Designing a minibinder against a DUF6173 family protein

How can a small protein grip a surface that is part oily and part charged? This site on a DUF6173 family protein from Methylorubrum mixes hydrophobic side chains, which favor burial, with charged ones, which need polar partners when they give up water.

The target sequence is: MQFISSNYNKSEVKEQTDISRESHEQKKSSDENAASKHTFIALINAVRIFELSLDHMHEIGAYFVSDAGGRTFHVRRISQSGSLIIFEGMFDGHPIHLVKHHTQVNIALIALPKINTEPARIGFVAGD

The starting binder, with 63 residues and two helices, is: DLVKKIIKAGDETEEKLNKARKDALKKVANAPDDDIEKIVEKFEEERKKIYEEYAELMKELLN

Computed backbone of the complex, before any changes:
């Protein structure tokens, strides 16, 4: 007699609680992605303006260790994935990925001598 | 969306710059030495124009 009412009530409460938790997590993830994309847009503009000022003998690079004496790498692509901004490039002929949270994008851009006959120019990829 | 438009604007600007540079290099390869500085100066004017066009497009997209 209480079996039907008890089962329905427990199932509805658990399902409603799970839906509310999932909805909160989805909104939080969407807010982080939107904030990351705002940072990415600002970064695209700053990087493109810097790169367009380079002559044909230079290509864009970035520091990947502490500013106080860090090493540089040649940046090839910058992508946004959720809360992350990823700087992809080459260091001493090896691929390198510098992964930063969008609130931690503190990077210095530098003009480096080109590696190949043509200077590399940066690509950008946004996440969904 | 806006991010894709911004990326496309930058890619198209780089393509224009590459074309202008290649055209200037062809002119230099076929030019007397006396004309080389004039060709380079004209290329630098075109490069500045391309940069200014990109800056204006970004103002429109970010407004």
């Amino acid at each position: 007699m209480q079996f039907i009412s008890s089962n329905y009530n427990k199932s509805e409460v658990k399902e409603q609680t799970d839906i509310s938790r999932e909805s909160h997590e989805q909104k939080k993830s969407s807010d982080e992605n939107a904030a990351s994309k705002h940072t990415f847009i600002a970064l695209i503009n700053a990087v493109r303006i810097f790169e367009l000022s380079l002559d044909h003998m230079h290509e864009i690079g970035a520091y990947f260790v502490s500013d106080a004496g860090g090493r540089t790498f040649h940046v090839r692509r910058i992508s946004q994935s959720g809360s992350l901004i990823i700087f992809e490039g080459m260091f001493d002929g090896h691929p390198i990925h510098l992964v930063k949270h969008h609130t931690q994008v503190n990077i210095a851009l530098i003009a480096l001598p080109k590696i190949n006959t043509e200077p590399a120019r940066i690509g950008f990829v946004a996440g969904d | 969306d806006l991010v894709k438009k911004i990326i496309k604007a930058g890619d198209e600007t780089e393509e224009k710059l590459n074309k202008a540079r290649k055209d200037a290099l062809k002119k230099v390869a076929n030019a007397p030495d006396d004309d080389i500085e004039k060709i380079v100066e004209k290329f630098e004017e075109e490069r500045k124009k391309i940069y200014e066009e990109y800056a204006e497009l970004m103002k429109e997209l970010l407004n």

Nothing here was tested at the bench, so all structures and binding outcomes are computed predictions. Each trial is compared with the current lead, the best design so far.

Q: Does Leu25Glu strengthen the binder's hold on the target?

A: Yes, predicted binding strengthens, and the swap is kept. Leu25, in the first helix, has no lasting target contact. Glu25 sits near the target's Glu118, a like charge, so the contacts do not explain the gain.

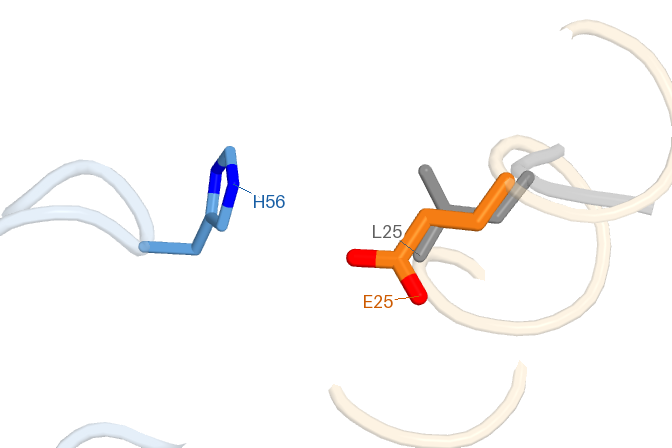
Leu25Glu near the target's His56, with the old side chain gray, the new one orange and target residues blue. The close-ups each come from a single predicted structure, whose polar contacts are dashed; a bond that most other predictions lack is treated as absent in the text.

Q: If Gly10Tyr and Glu14Asn go into the first helix, is the complex more or less stable?

A: More stable, by prediction, and both stay. Gly10 only grazes the target's Arg48. Tyr10 lies against the target's Ile44, Arg48, Ile122 and Phe124, hydrogen-bonding to Glu51 and, through its own backbone, to Arg48. Asn14 trades a salt bridge with the target's Arg121 for a hydrogen bond to Arg48 and removes a negative charge near Glu51. Filling space and easing repulsion may both help, although binder Asp11 loses its salt bridge to Arg48.

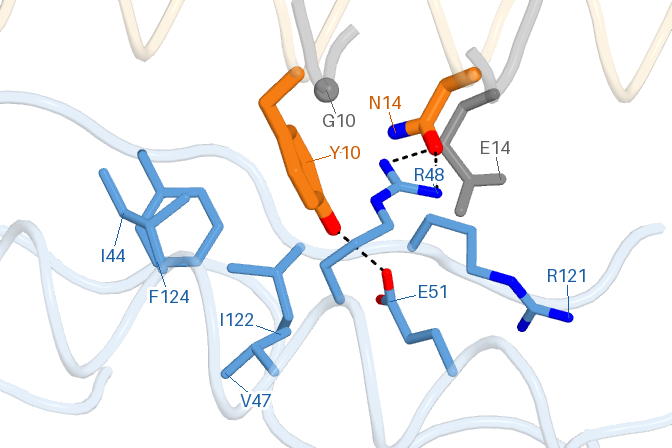
Gly10Tyr and Glu14Asn among the target's Ile44, Arg48, Glu51, Arg121 and Phe124.

Q: What do Tyr10Phe and Glu25Asp do to binding?

A: They greatly impair predicted binding and are dropped. The variant cannot be placed reliably on the target. Phenylalanine lacks the hydroxyl that bonds to the target's Glu51, a likelier cause than shortening Glu25, which only brushes the target's His56.

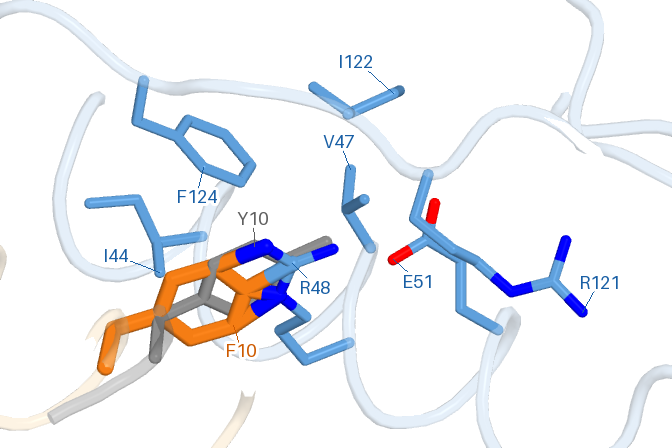
Tyr10Phe beside the target's Ile44, Arg48, Glu51 and Phe124.

Q: Do Tyr10Thr and Leu62Asn make the association less stable?

A: Yes, far less stable in the model, and neither is kept. No dependable bound structure emerges. Threonine has a hydroxyl but probably lacks the reach to replace tyrosine. Leu62, in the second helix, only skims the target's Ile41 and Asn45, though its swap may contribute.

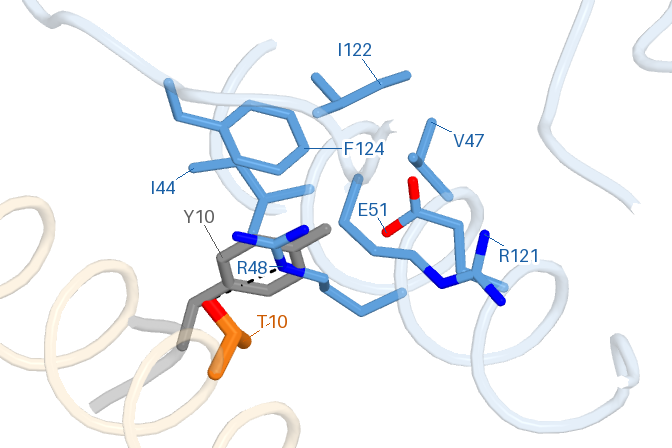
Tyr10Thr beside the target's Ile44, Arg48, Glu51 and Ile122.

Q: Do Tyr10Trp and Tyr51Leu leave binding unchanged?

A: No, predicted binding falls sharply, and the current lead stands. The binding arrangement becomes uncertain. Tryptophan is bulkier and positions its hydrogen-bond donor differently, while leucine removes a second-helix ring resting on the target's Arg48 and Leu52. Either could matter.

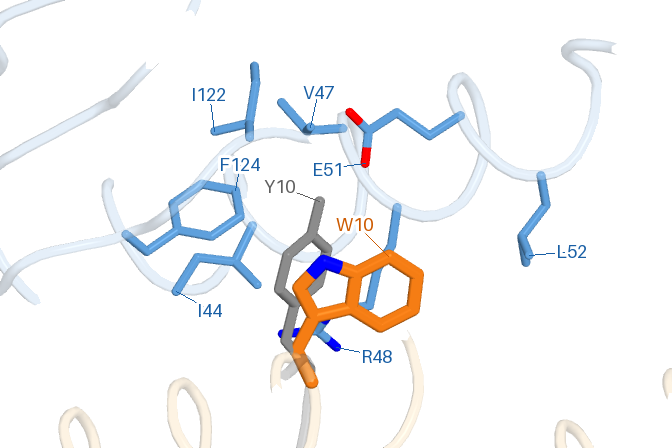
Tyr10Trp near the target's Ile44, Arg48, Glu51 and Leu52.

Q: Do Ile6Val and Pro32Ser strengthen binding?

A: Yes, the model expects stronger binding, and both carry forward. The smaller Val6, in the first helix, still meets the target's Ile41 and Ile44. Loop position 32 has no lasting target contact either way. Binder Tyr10 now leans on the target's Glu51 and binder Leu62 on Ile41, perhaps reflecting a closer fit.

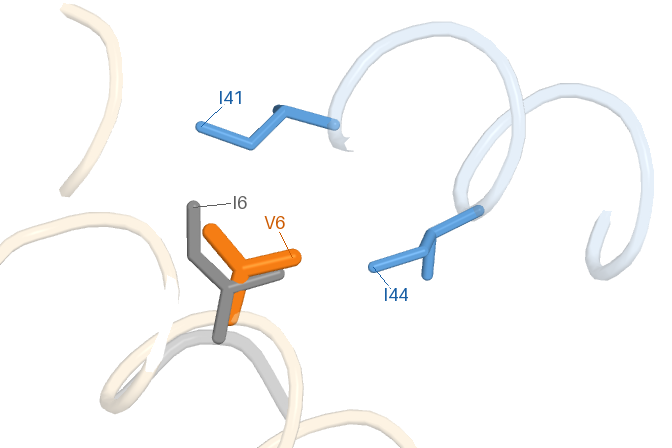
Ile6Val against the target's Ile41 and Ile44.

Q: With Ala9Leu and Asn18Asp in the first helix, is the complex more or less stable?

A: It is computed to be more stable, so both are kept. Neither original residue engages the target, nor does Leu9. Asp18, however, forms a salt bridge with the target's Arg121, a plausible source of the gain. Binder Arg47 and Tyr51 also gain hydrogen bonds to the target's backbone, while Tyr10 loses touch with the target's Ile122.

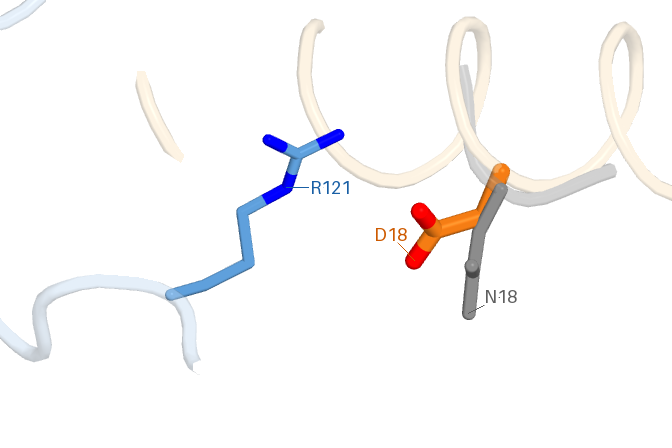
Asn18Asp beside the target's Arg121.

Q: How do Met58Gln and Leu62Ile, in the second helix, affect binding?

A: They impair predicted binding and are set aside. Position 58 still touches the target's Asn45, and position 62 its Ile41. Binder Tyr54 loses its hydrogen bond to Asn45, however, suggesting that these swaps disturb a neighbor.

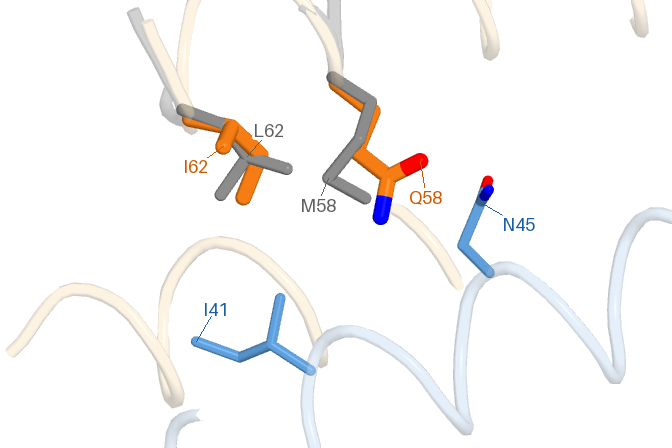
Met58Gln and Leu62Ile near the target's Ile41 and Asn45.

Q: Do Val3Phe, Tyr10Glu, Arg21Tyr and Tyr51Met make the association less stable?

A: Yes, predicted stability drops steeply, and all are discarded. The model finds no trustworthy placement. Glu10 would put a negative charge near the target's Glu51, and Phe3 might crowd the target's Phe40 and Ile41, where valine fits. Arg21's salt bridge to the target's Glu118 and the Tyr51 ring also go, so no single cause can be assigned.

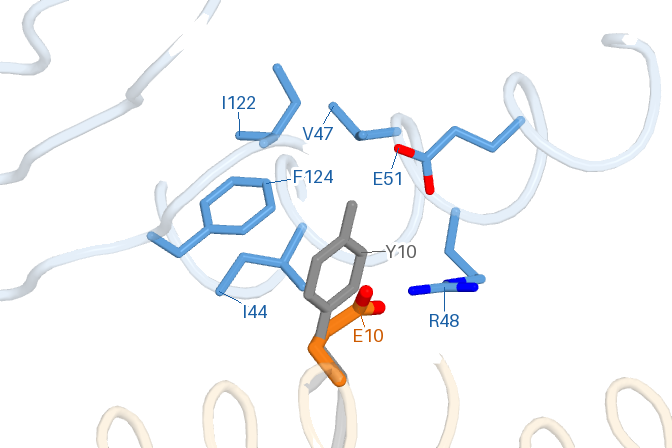
Tyr10Glu, laid onto the earlier design's pose, near the target's Ile44, Arg48, Glu51 and Phe124.

Q: Do Val3Ser, Leu17Ile, Asp18Glu and Tyr51Phe leave binding unchanged?

A: No, modelled binding goes far down, and none stays. Val3 nestles among the target's Lys37, Phe40, Ile41 and Ala126, a patch the small Ser3 hardly reaches. Glu18 keeps the charge but loses the salt bridge to the target's Arg121, suggesting that length matters. Phe51 keeps its packing but not the hydrogen bonds to the backbone of the target's Glu51 and Leu52. Position 17 makes only glancing contact either way.

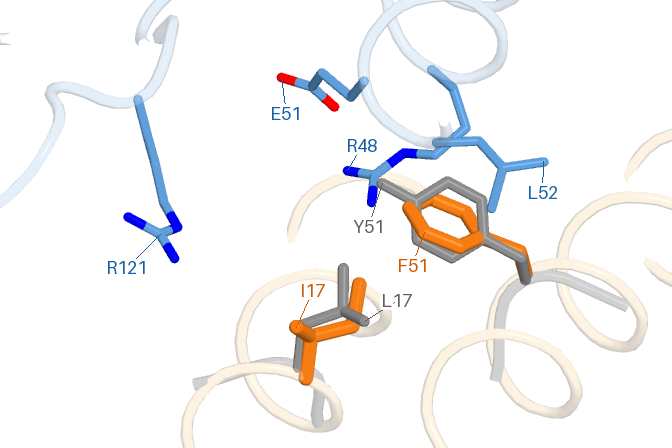
Tyr51Phe and Leu17Ile near the target's Arg48, Glu51, Leu52 and Arg121.

Q: Do Thr13Asp and Arg21Tyr, in the first helix, strengthen binding?

A: No, predicted binding weakens, and the current lead remains. Asp13 turns simple contact with the target's Arg48 into a salt bridge, but binder Tyr10 loses its backbone hydrogen bond to that arginine. Tyr21 keeps its hydrogen bond and packing with the target's His56 but cannot form Arg21's salt bridge to Glu118. The losses apparently outweigh the new charge pair.

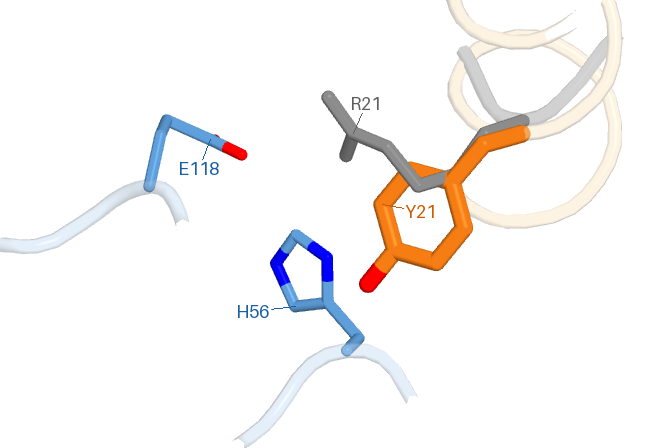
Arg21Tyr near the target's His56 and Glu118.

Q: If Val3Thr, Asp11Asn, Tyr51Gly and Leu61Ile go in, is the complex more or less stable?

A: The prediction is more stable, and all are adopted. Thr3, branched like valine, still meets the target's Phe40, Ile41 and Ala126, though not Lys37. Positions 11 and 61 make no lasting target contact. Gly51 gives up tyrosine's packing and hydrogen bonds, but binder Leu17 now rests on the target's Leu52, Asn14 bonds to Arg121, and Tyr10 regains a bond to the Ile122 backbone. Removing the ring may let the first helix settle, though no swap is isolated.

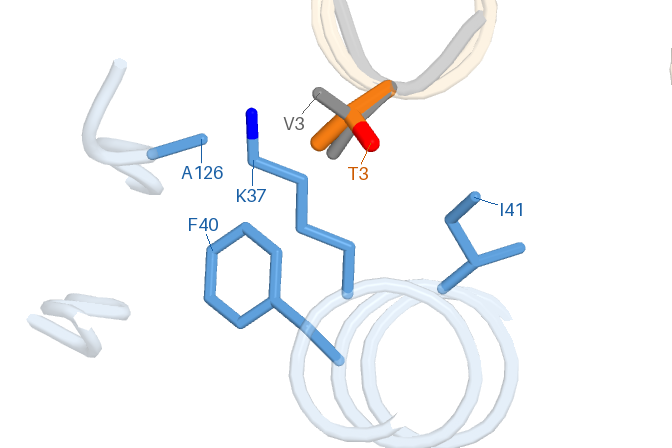
Val3Thr among the target's Lys37, Phe40, Ile41 and Ala126.

Q: What do Asn14Glu and Gly51Tyr do to binding?

A: They impair predicted binding and are not kept. Glu14 replaces hydrogen bonds to the target's Arg48 and Arg121 with salt bridges, but again sits near the negative Glu51. Binder Tyr51 returns to the target's Leu52, while Leu17 loses that contact and Tyr10 its bond to the Ile122 backbone. Repulsion, crowding or both could be responsible.

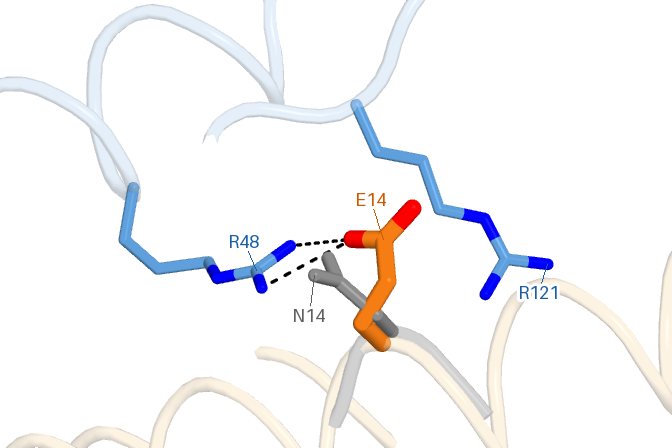
Asn14Glu beside the target's Arg48 and Arg121.

Q: Do Thr3Ile, Tyr10Phe, Asn14Thr and Tyr54Phe make the association less stable?

A: Yes, much less stable as computed, so all are dropped. Ile3 adds contact with the target's Lys37, and both phenylalanines remain against the target. Without hydroxyls, however, Phe10 loses hydrogen bonds to the target's Glu51 and Ile122 backbone, and Phe54 to Asn45. Thr14 and binder Asp18 both let go of the target's Arg121. Packing seemingly cannot replace this polar network.

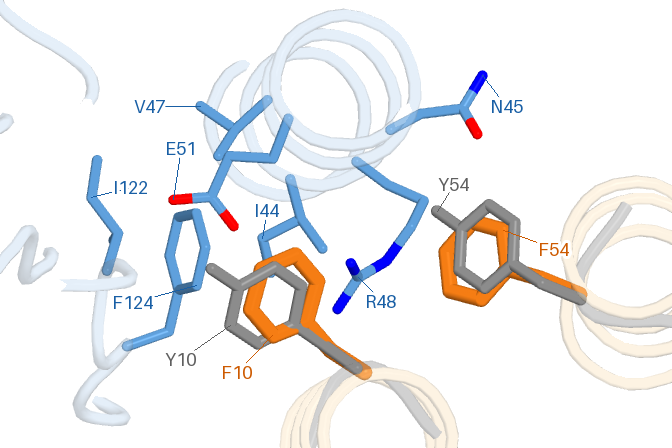
Tyr10Phe and Tyr54Phe near the target's Asn45, Arg48, Glu51 and Ile122.

Q: Do Ile7Trp and Arg21Ser leave binding unchanged?

A: No, expected binding drops greatly, and neither is retained. The variant has no reliable docked position. Ile7, in the first helix, fits against the target's Phe40 and Phe124, where tryptophan may be too large. Serine is probably too short to preserve Arg21's contact with the target's His56.

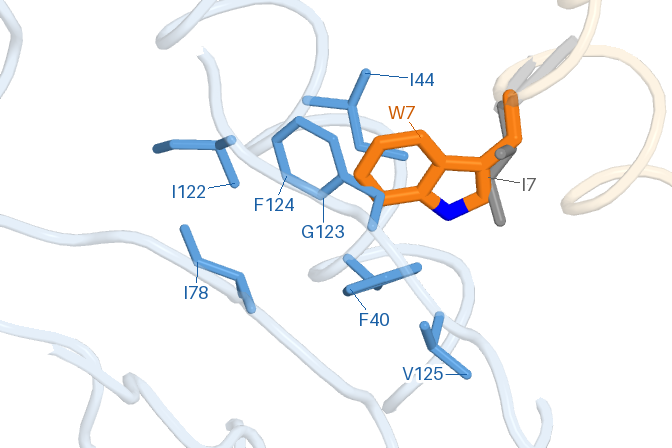
Ile7Trp, laid onto the earlier design's pose, near the target's Phe40, Ile44 and Phe124.

Q: Do Val6Leu and Ile7Met strengthen binding?

A: No, predicted binding is far weaker, and the current lead holds. The model cannot settle on a complex. Both swaps stay hydrophobic but lose the branch next to the backbone, suggesting that shape matters against the target's Phe40, Ile41, Ile44 and Phe124.

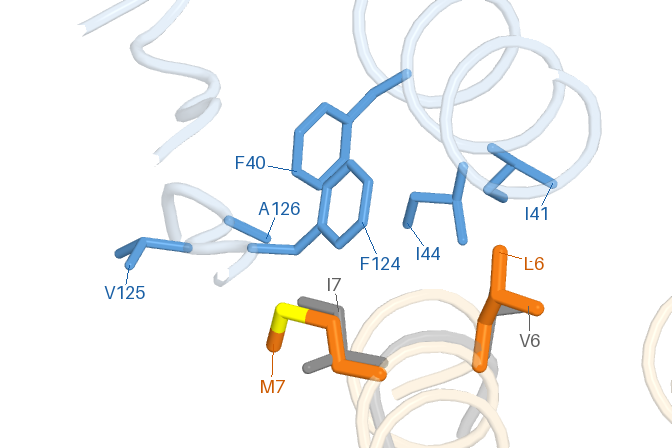
Ile7Met and Val6Leu near the target's Phe40, Ile41, Ile44 and Phe124.

Q: With Tyr10Lys and Tyr54Leu, is the complex more or less stable?

A: Far less stable, by prediction, and both are discarded. No credible bound arrangement appears. Lysine could pair with the target's Glu51, but lacks a ring and brings positive charge near Arg48. Leu54 cannot make tyrosine's hydrogen bond to the target's Asn45.

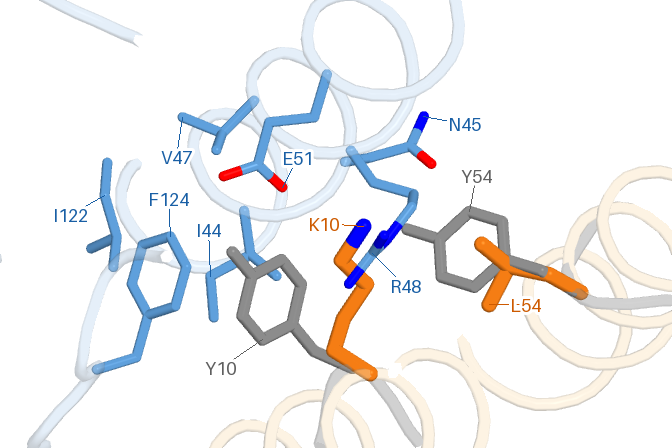
Tyr10Lys and Tyr54Leu, laid onto the earlier design's pose, near the target's Asn45, Arg48 and Glu51.

The best design comes from the twelfth trial and is predicted to bind far better than the start. Its sequence is: DLTKKVIKLYNETNEKLDKARKDAEKKVANASDDDIEKIVEKFEEERKKIGEEYAELMKEILN

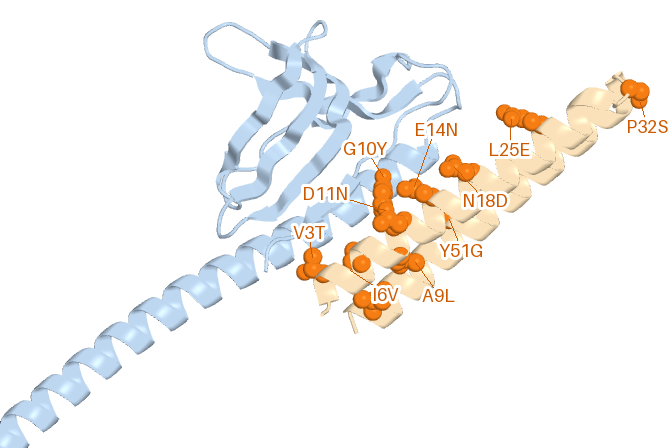
The final complex, with the target pale blue, the binder pale orange and side chains that differ from the start as orange spheres.

What does this target want? The predictions favor tyrosine at binder position 10, with its ring against the target's Ile44, Arg48 and Phe124 and its hydroxyl serving Glu51 and the Ile122 backbone. Every variant replacing it fares far worse, although each carries other swaps too. They also favor compact, branched side chains at binder positions 3, 6 and 7, here threonine, valine and isoleucine, over the hydrophobic patch around the target's Phe40 and Ile41.

On the polar side, the favored binder has neutral Asn14 between the target's Arg48 and Arg121, short acidic Asp18 paired with Arg121, Arg21 against His56, and Tyr54 bonded to Asn45. Binder position 51 needs no ring when Leu17 covers the target's Leu52. The predictions argue against bulky rings at binder positions 3 and 7, removing the hydroxyls at 10 and 54, and placing negative charge near the target's Glu51, even when it brings new salt bridges.